# Reading a minibinder's interface with a DJ-1/PfpI protein

The binder covers a surface of helices, strands and loops near the C-terminus of its target, a DJ-1/PfpI domain-containing protein from Anaerolineae. Hydrophobic side chains lie there among charged ones. All structures and binding effects here are computed, not measured.

Target: MTKSNNYIFVLWGHNFEEHIATTFITQFREAGLLVKVVGVTPGQISGAHGLILAPDLMLSRAMPLAAQAICVVIPAAGCNLTSLKNDPRLLEFFRLARSNGAKFVVGGLNEADFKHLELLSLAPEDVFIYPASDELVEFARQVVRLMVVMS

Starting binder: MNEEEAEKLIREGKEFMKRVGVNPEDYKKVMELILMAAFGIESNLPLERRISMFKWIKKQLKEIGVSVDEFFDFLKKEMGKEELIEKLKNN

Here is the predicted structure of the unmutated complex.
Amino acid sequence: MTKSNNYIFVLWGHNFEEHIATTFITQFREAGLLVKVVGVTPGQISGAHGLILAPDLMLSRAMPLAAQAICVVIPAAGCNLTSLKNDPRLLEFFRLARSNGAKFVVGGLNEADFKHLELLSLAPEDVFIYPASDELVEFARQVVRLMVVMS
Amino acid sequence: MNEEEAEKLIREGKEFMKRVGVNPEDYKKVMELILMAAFGIESNLPLERRISMFKWIKKQLKEIGVSVDEFFDFLKKEMGKEELIEKLKNN
Repeated sequence: MTKSNNYIFVLWGHNFEEHIATTFITQFREAGLLVKVVGVTPGQISGAHGLILAPDLMLSRAMPLAAQAICVVIPAAGCNLTSLKNDPRLLEFFRLARSNGAKFVVGGLNEADFKHLELLSLAPEDVFIYPASDELVEFARQVVRLMVVMS
Repeated sequence: MNEEEAEKLIREGKEFMKRVGVNPEDYKKVMELILMAAFGIESNLPLERRISMFKWIKKQLKEIGVSVDEFFDFLKKEMGKEELIEKLKNN
């Protein structure tokens, strides 16, 4: 009767990239996947271009669901991405998601940024890097196909 | 890849699994590996990352008893890029 839910988490924090977050949210939800937008900074969260998105959950409320993750999208770049290593709750969230086999979708990184993901304890084989905006929708659809199979 | 190409890959992946005798309990895992492989082949990831991804894929295939040779032959047939795929297989 009751089956385990598999979740897609899209992280949302101050100065995160709106178009990345909304593209993945819409693509995943259009495919019928269970998406939770997770607020990782307190208060009203404004993206890099001023768009305020209301998260579905704050991180503390998402923690009990972390071990059901099949995908975690991190629509952040630069210091907004690297500063995530400083939040031990988020590192635990990632560890729990990894324990379930979740894939991590992160920004178009240079080599230095990629090494910062290793500080987040993310396994290299579970990390996918989203491309520039003109290829983003096709990339998101490919991720959706994988998530549908994994769900 | 476009939607039509992806739909074909999924269809052919199901036929591949039946043809090579994949245990039905492993169909979901093998389809995951097919889609991950397609992702790596068409991605903008650095080559070293793609090699690492494909080492993991080969390990997964061996753990469930699916022939690495047949899996990579399937990829070459469906995606072309035979030189890249051979490099990923052999590293």

The binder has 91 residues, so every residue numbered above 100 belongs to the target. Each mutant is made from, and compared with, the best design so far.

## 1. Ala6Glu

What does an acidic side chain do here in helix 1?

Prediction: The modelled interface deteriorates sharply. Ala6 rests against the target's Arg145, but the mutant cannot be placed reliably. Despite its complementary charge, glutamate may be too large. Alanine stays.

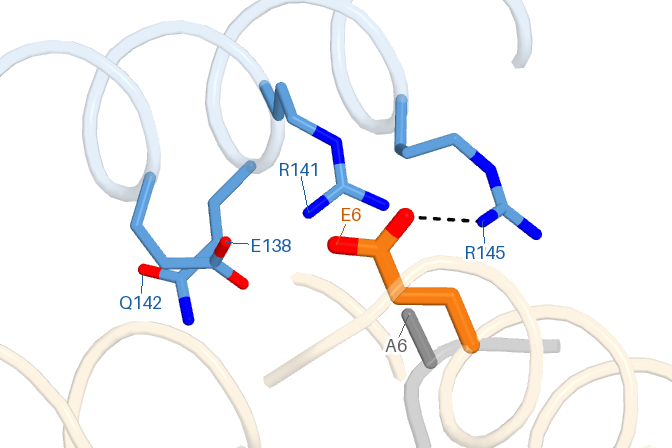
Ala6Glu near Glu138, Arg141, Gln142 and Arg145, with the old side chain gray, the new one orange and target residues blue. Here and below, any dashes link polar atoms that lie close in one sampled model; the text counts only contacts that most of the models share.

## 2. Glu32Asp

What follows from shortening this helix 2 acid?

Prediction: Binding is much less likely, by the model. Glu32 lies against Val149 and Met150; with aspartate, no dependable binding arrangement emerges. Holding the charge nearer the backbone may suit these nonpolar neighbours poorly. Glutamate stays.

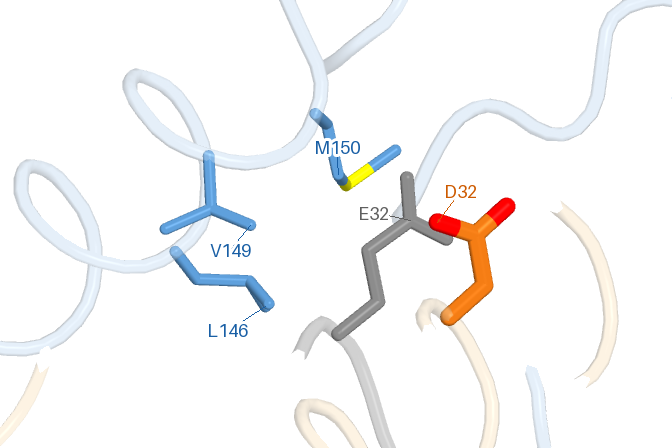
Glu32Asp beside Leu146, Val149 and Met150.

## 3. Glu3Trp

How does a large aromatic ring fare early in helix 1?

Prediction: Predicted affinity decreases steeply. Glu3 forms a salt bridge with Arg145, which tryptophan cannot do, and the mutant's placement is uncertain. Lost charge and added bulk may both contribute. The mutation is dropped.

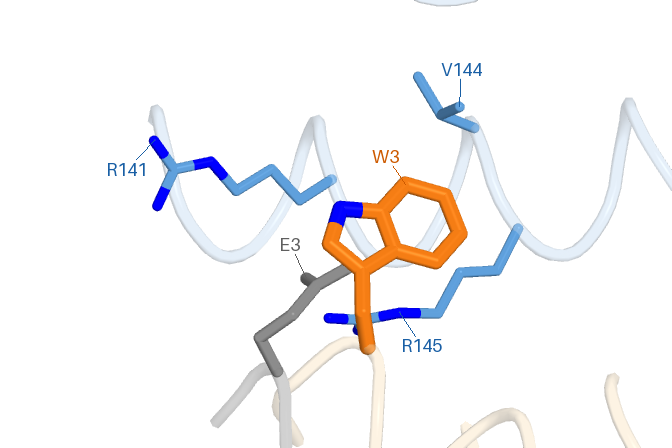
Glu3Trp near Arg141, Val144 and Arg145.

## 4. Met1Gln

What happens when the N-terminal residue becomes polar?

Prediction: The mutation is predicted to weaken binding. Met1 only grazes Glu138 and Arg145, while glutamine makes no consistent contact and Asn2 meets Glu138. These small shifts do not explain the result. Methionine stays.

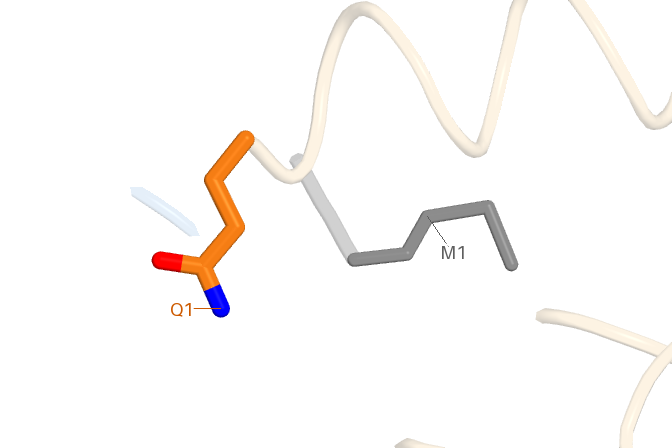
Met1Gln, with the old binder laid onto the new pose and no target residue close enough to draw.

## 5. Glu3His

What does histidine do at position 3?

Prediction: The modelled interface deteriorates. The Arg145 salt bridge gives way to glancing contact with Glu138 and Arg145. Arg49 loses its hydrogen bond to the Pro124 backbone, although Phe39, Pro46 and Ser52 gain contacts. The missing negative charge probably matters, and Glu3 stays.

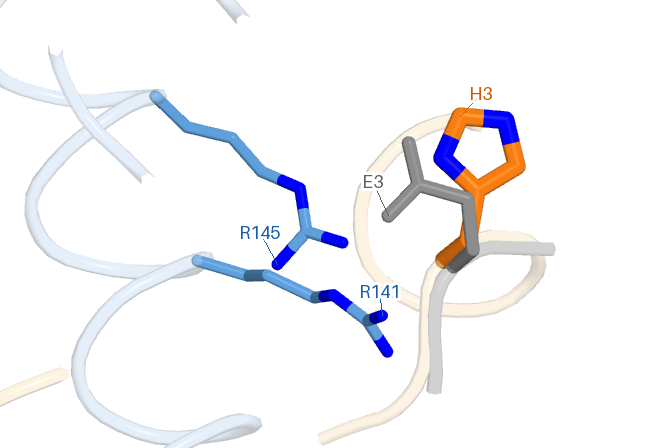
Glu3His near Arg141 and Arg145.

## 6. Met31Lys

How does a positive charge fare at this helix 2 position?

Prediction: Predicted affinity decreases. Lysine still meets Val149, as methionine does, but Lys28 leaves that valine and Arg49 loses its hold on Pro124, which Ser52 now touches. Charge may sit poorly beside the hydrophobic valine. Met31 stays.

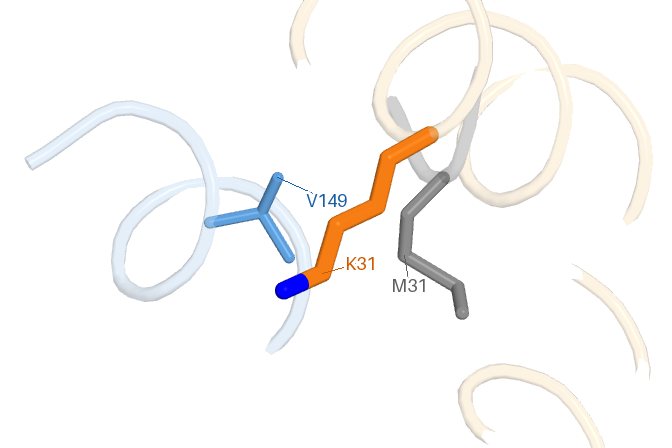
Met31Lys beside Val149.

## 7. Leu45Asn

What does an amide do in the loop between helices 2 and 3?

Prediction: The modelled interface improves, giving a new best design so far. Asparagine keeps leucine's contact with Ile129, and Ser52 gains contact with Pro124. A polar group may suit the backbone of this target strand.

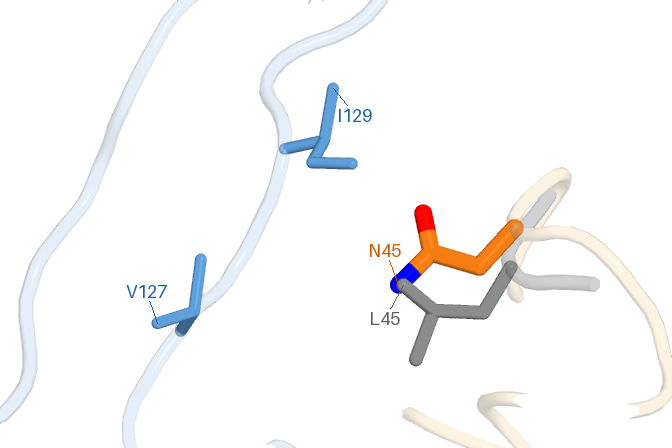
Leu45Asn beside Val127 and Ile129.

## 8. Ser52Gly

What follows from removing this helix 3 side chain?

Prediction: Binding becomes more likely, by the model, and Gly52 is carried forward. Serine sits against Pro124, whereas glycine only brushes Pro124 and Glu125. Relief of crowding is possible, but the contacts do not establish why.

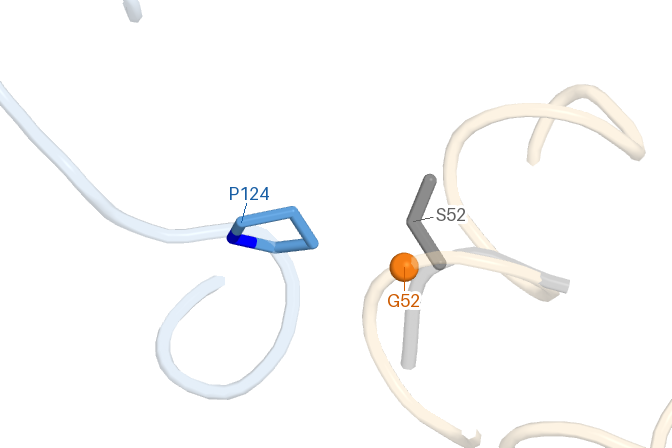
Ser52Gly beside Pro124.

## 9. Pro46Phe

How does an aromatic ring compare with this loop proline?

Prediction: The mutation is predicted to weaken binding. Pro46 nestles against Phe114, while phenylalanine only skims Leu109 and Phe114, and Glu32 loses Val149. Proline's compact, rigid ring may help shape the loop, and it stays.

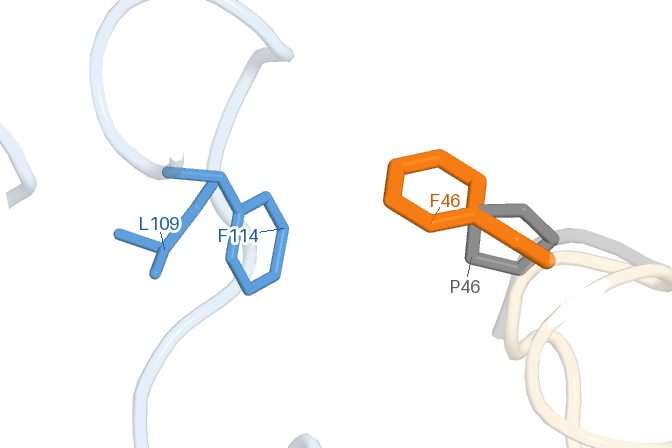
Pro46Phe near Leu109 and Phe114.

## 10. Phe39Ile

What does a branched aliphatic side chain do here in helix 2?

Prediction: Predicted affinity increases, and Ile39 joins the best design so far. Both residues contact Phe128, Phe139, Gln142, Val143 and Leu146. Now Met1 reaches Gln142, Ser43 reaches Phe139, and Asn44 forms a backbone-to-backbone hydrogen bond with Ile129, though hydrogen bonds from Asn2 to Glu138 and Lys28 to Ser151 disappear. The smaller side chain may let the neighbouring loop settle closer.

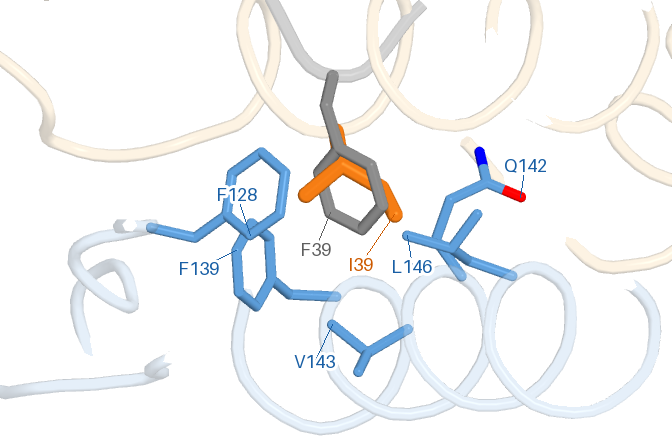
Phe39Ile among Phe128, Phe139, Gln142, Val143 and Leu146.

## 11. Lys28Ile

What happens when this helix 2 lysine becomes hydrophobic?

Prediction: Predicted affinity holds about steady. Lysine lies along Val149 and Met150 and hydrogen-bonds to the Met150 backbone; isoleucine merely grazes Val149. Those contacts seem dispensable, but with nothing gained, Lys28 stays.

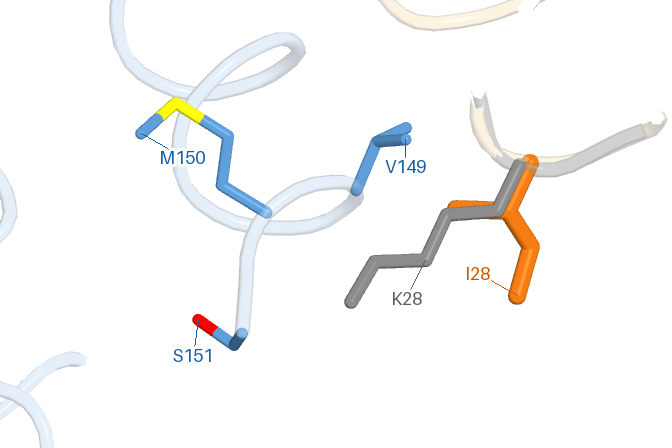
Lys28Ile near Val149, Met150 and Ser151.

## 12. Trp56Lys

How does lysine compare with tryptophan in helix 3?

Prediction: The modelled interface is about as good. Both lie against Glu125, with a salt bridge replacing tryptophan's hydrogen bond. Arg49 trades its Leu122 backbone bond for salt bridges to Glu111 and Glu118, and Met53 leaves Pro124. Gains and losses may cancel. Trp56 stays.

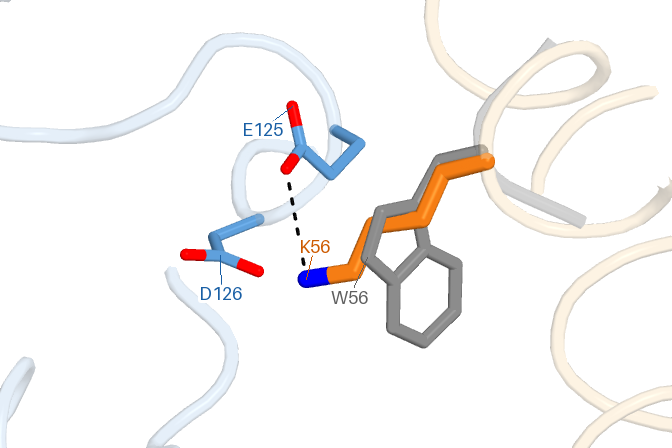
Trp56Lys beside Glu125 and Asp126.

## 13. Ile39Val

What does one carbon fewer do at position 39?

Prediction: Binding is about equally likely, by the model. Valine keeps isoleucine's partners, suggesting it fills the pocket adequately. Glu3 gains Arg141 and Ala38 gains Gln142, while Glu32 and Met36 leave Leu146, and Met36 also leaves Lys103. Ile39 stays.

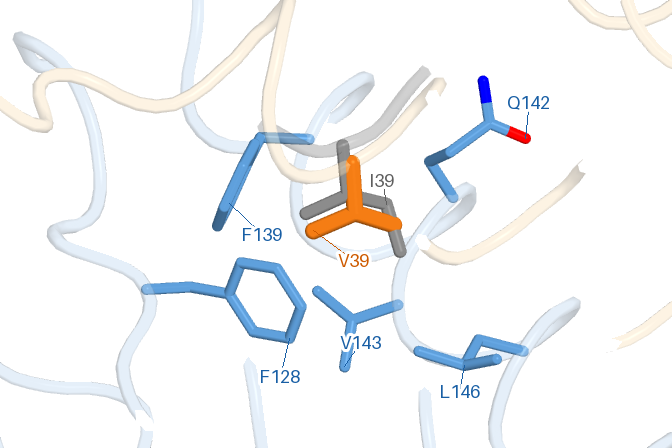
Ile39Val among Phe128, Phe139, Gln142, Val143 and Leu146.

## 14. Glu32Ser

How does a small, neutral residue fare at position 32?

Prediction: Predicted affinity changes little. Glutamate lies against Leu146, Val149 and Met150; serine just brushes the first two, and Lys28 shifts its hydrogen bond from Met150 to Ser151. Aspartate's result, on an earlier design, may therefore reflect misplaced charge more than lost length. Glu32 stays.

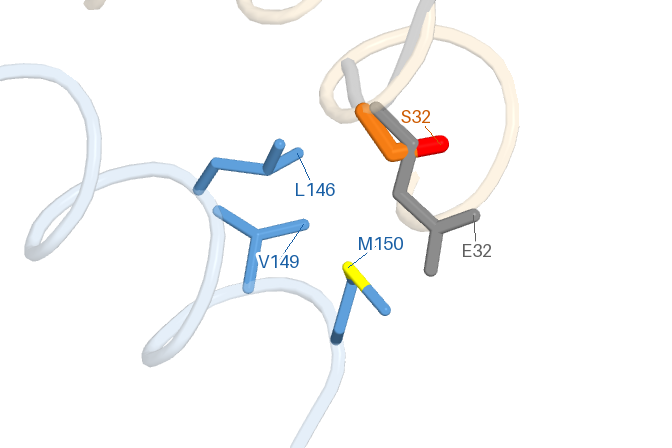
Glu32Ser beside Leu146, Val149 and Met150.

## 15. Ile39Trp

What does tryptophan do in the pocket?

Prediction: It is predicted to weaken binding greatly. It keeps Phe128, Phe139 and Val143 but loses Gln142 and Leu146. The Met1, Ser43 and Asn44 contacts gained with isoleucine vanish, while the Asn2 and Lys28 hydrogen bonds return. The ring is probably too bulky, and Ile39 stays.

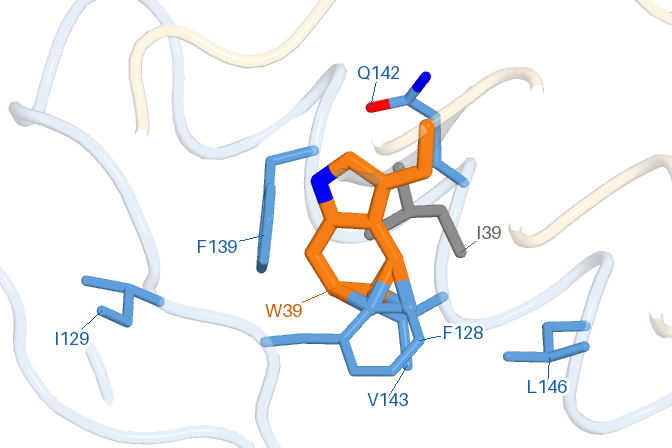
Ile39Trp among Phe128, Ile129, Phe139, Gln142, Val143 and Leu146.

## 16. Glu3Asp

What follows from shortening the acid at position 3?

Prediction: The model finds binding about as likely as before. Aspartate preserves the Arg145 salt bridge and adds one to Arg141. Alongside the histidine and tryptophan results, this suggests charge matters more than length. Glu3 stays.

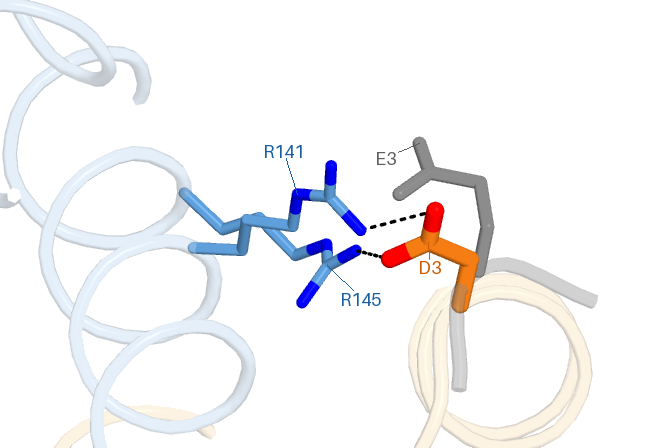
Glu3Asp beside Arg141 and Arg145.

## The resulting design

The best design overall carries Leu45Asn, Ser52Gly and Phe39Ile. It has a confidently modelled interface and is far more likely to bind, by the model, than the starting design.

Final binder: MNEEEAEKLIREGKEFMKRVGVNPEDYKKVMELILMAAIGIESNNPLERRIGMFKWIKKQLKEIGVSVDEFFDFLKKEMGKEELIEKLKNN

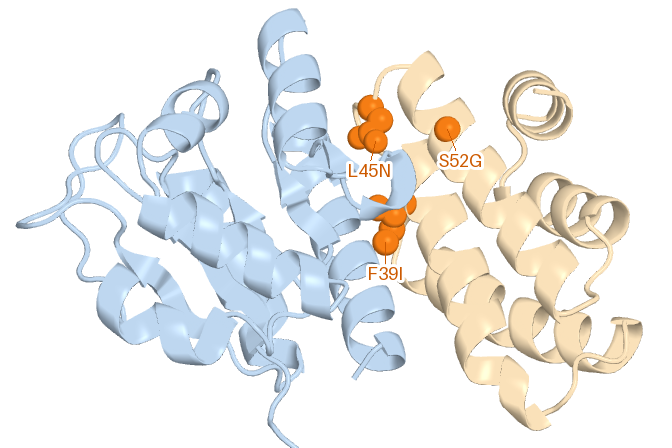
The final complex, with the target pale blue, the binder pale orange and side chains that differ from the start as orange spheres.

## What this target wants

The predictions favor a hydrophobic face on binder helix 2: isoleucine or valine at 39 in the pocket around the target's Phe128 and Phe139, with Met31, Leu35 and Met36 covering Leu146 and Val149. Opposite Arg145, they favor an acid at binder position 3 and small alanine at 6.

In the binder's loop, they favor Pro46 against Phe114 and Asn45, which in the final model hydrogen-bonds to the backbone of Val127 and Ile129. Near the target's Pro124, glycine is preferred to serine at 52, while positions 28 and 56 tolerate the alternatives tried.

The predictions argue against aromatic rings at binder positions 3, 39 and 46, and against glutamine at 1, glutamate at 6, lysine at 31 and aspartate at 32.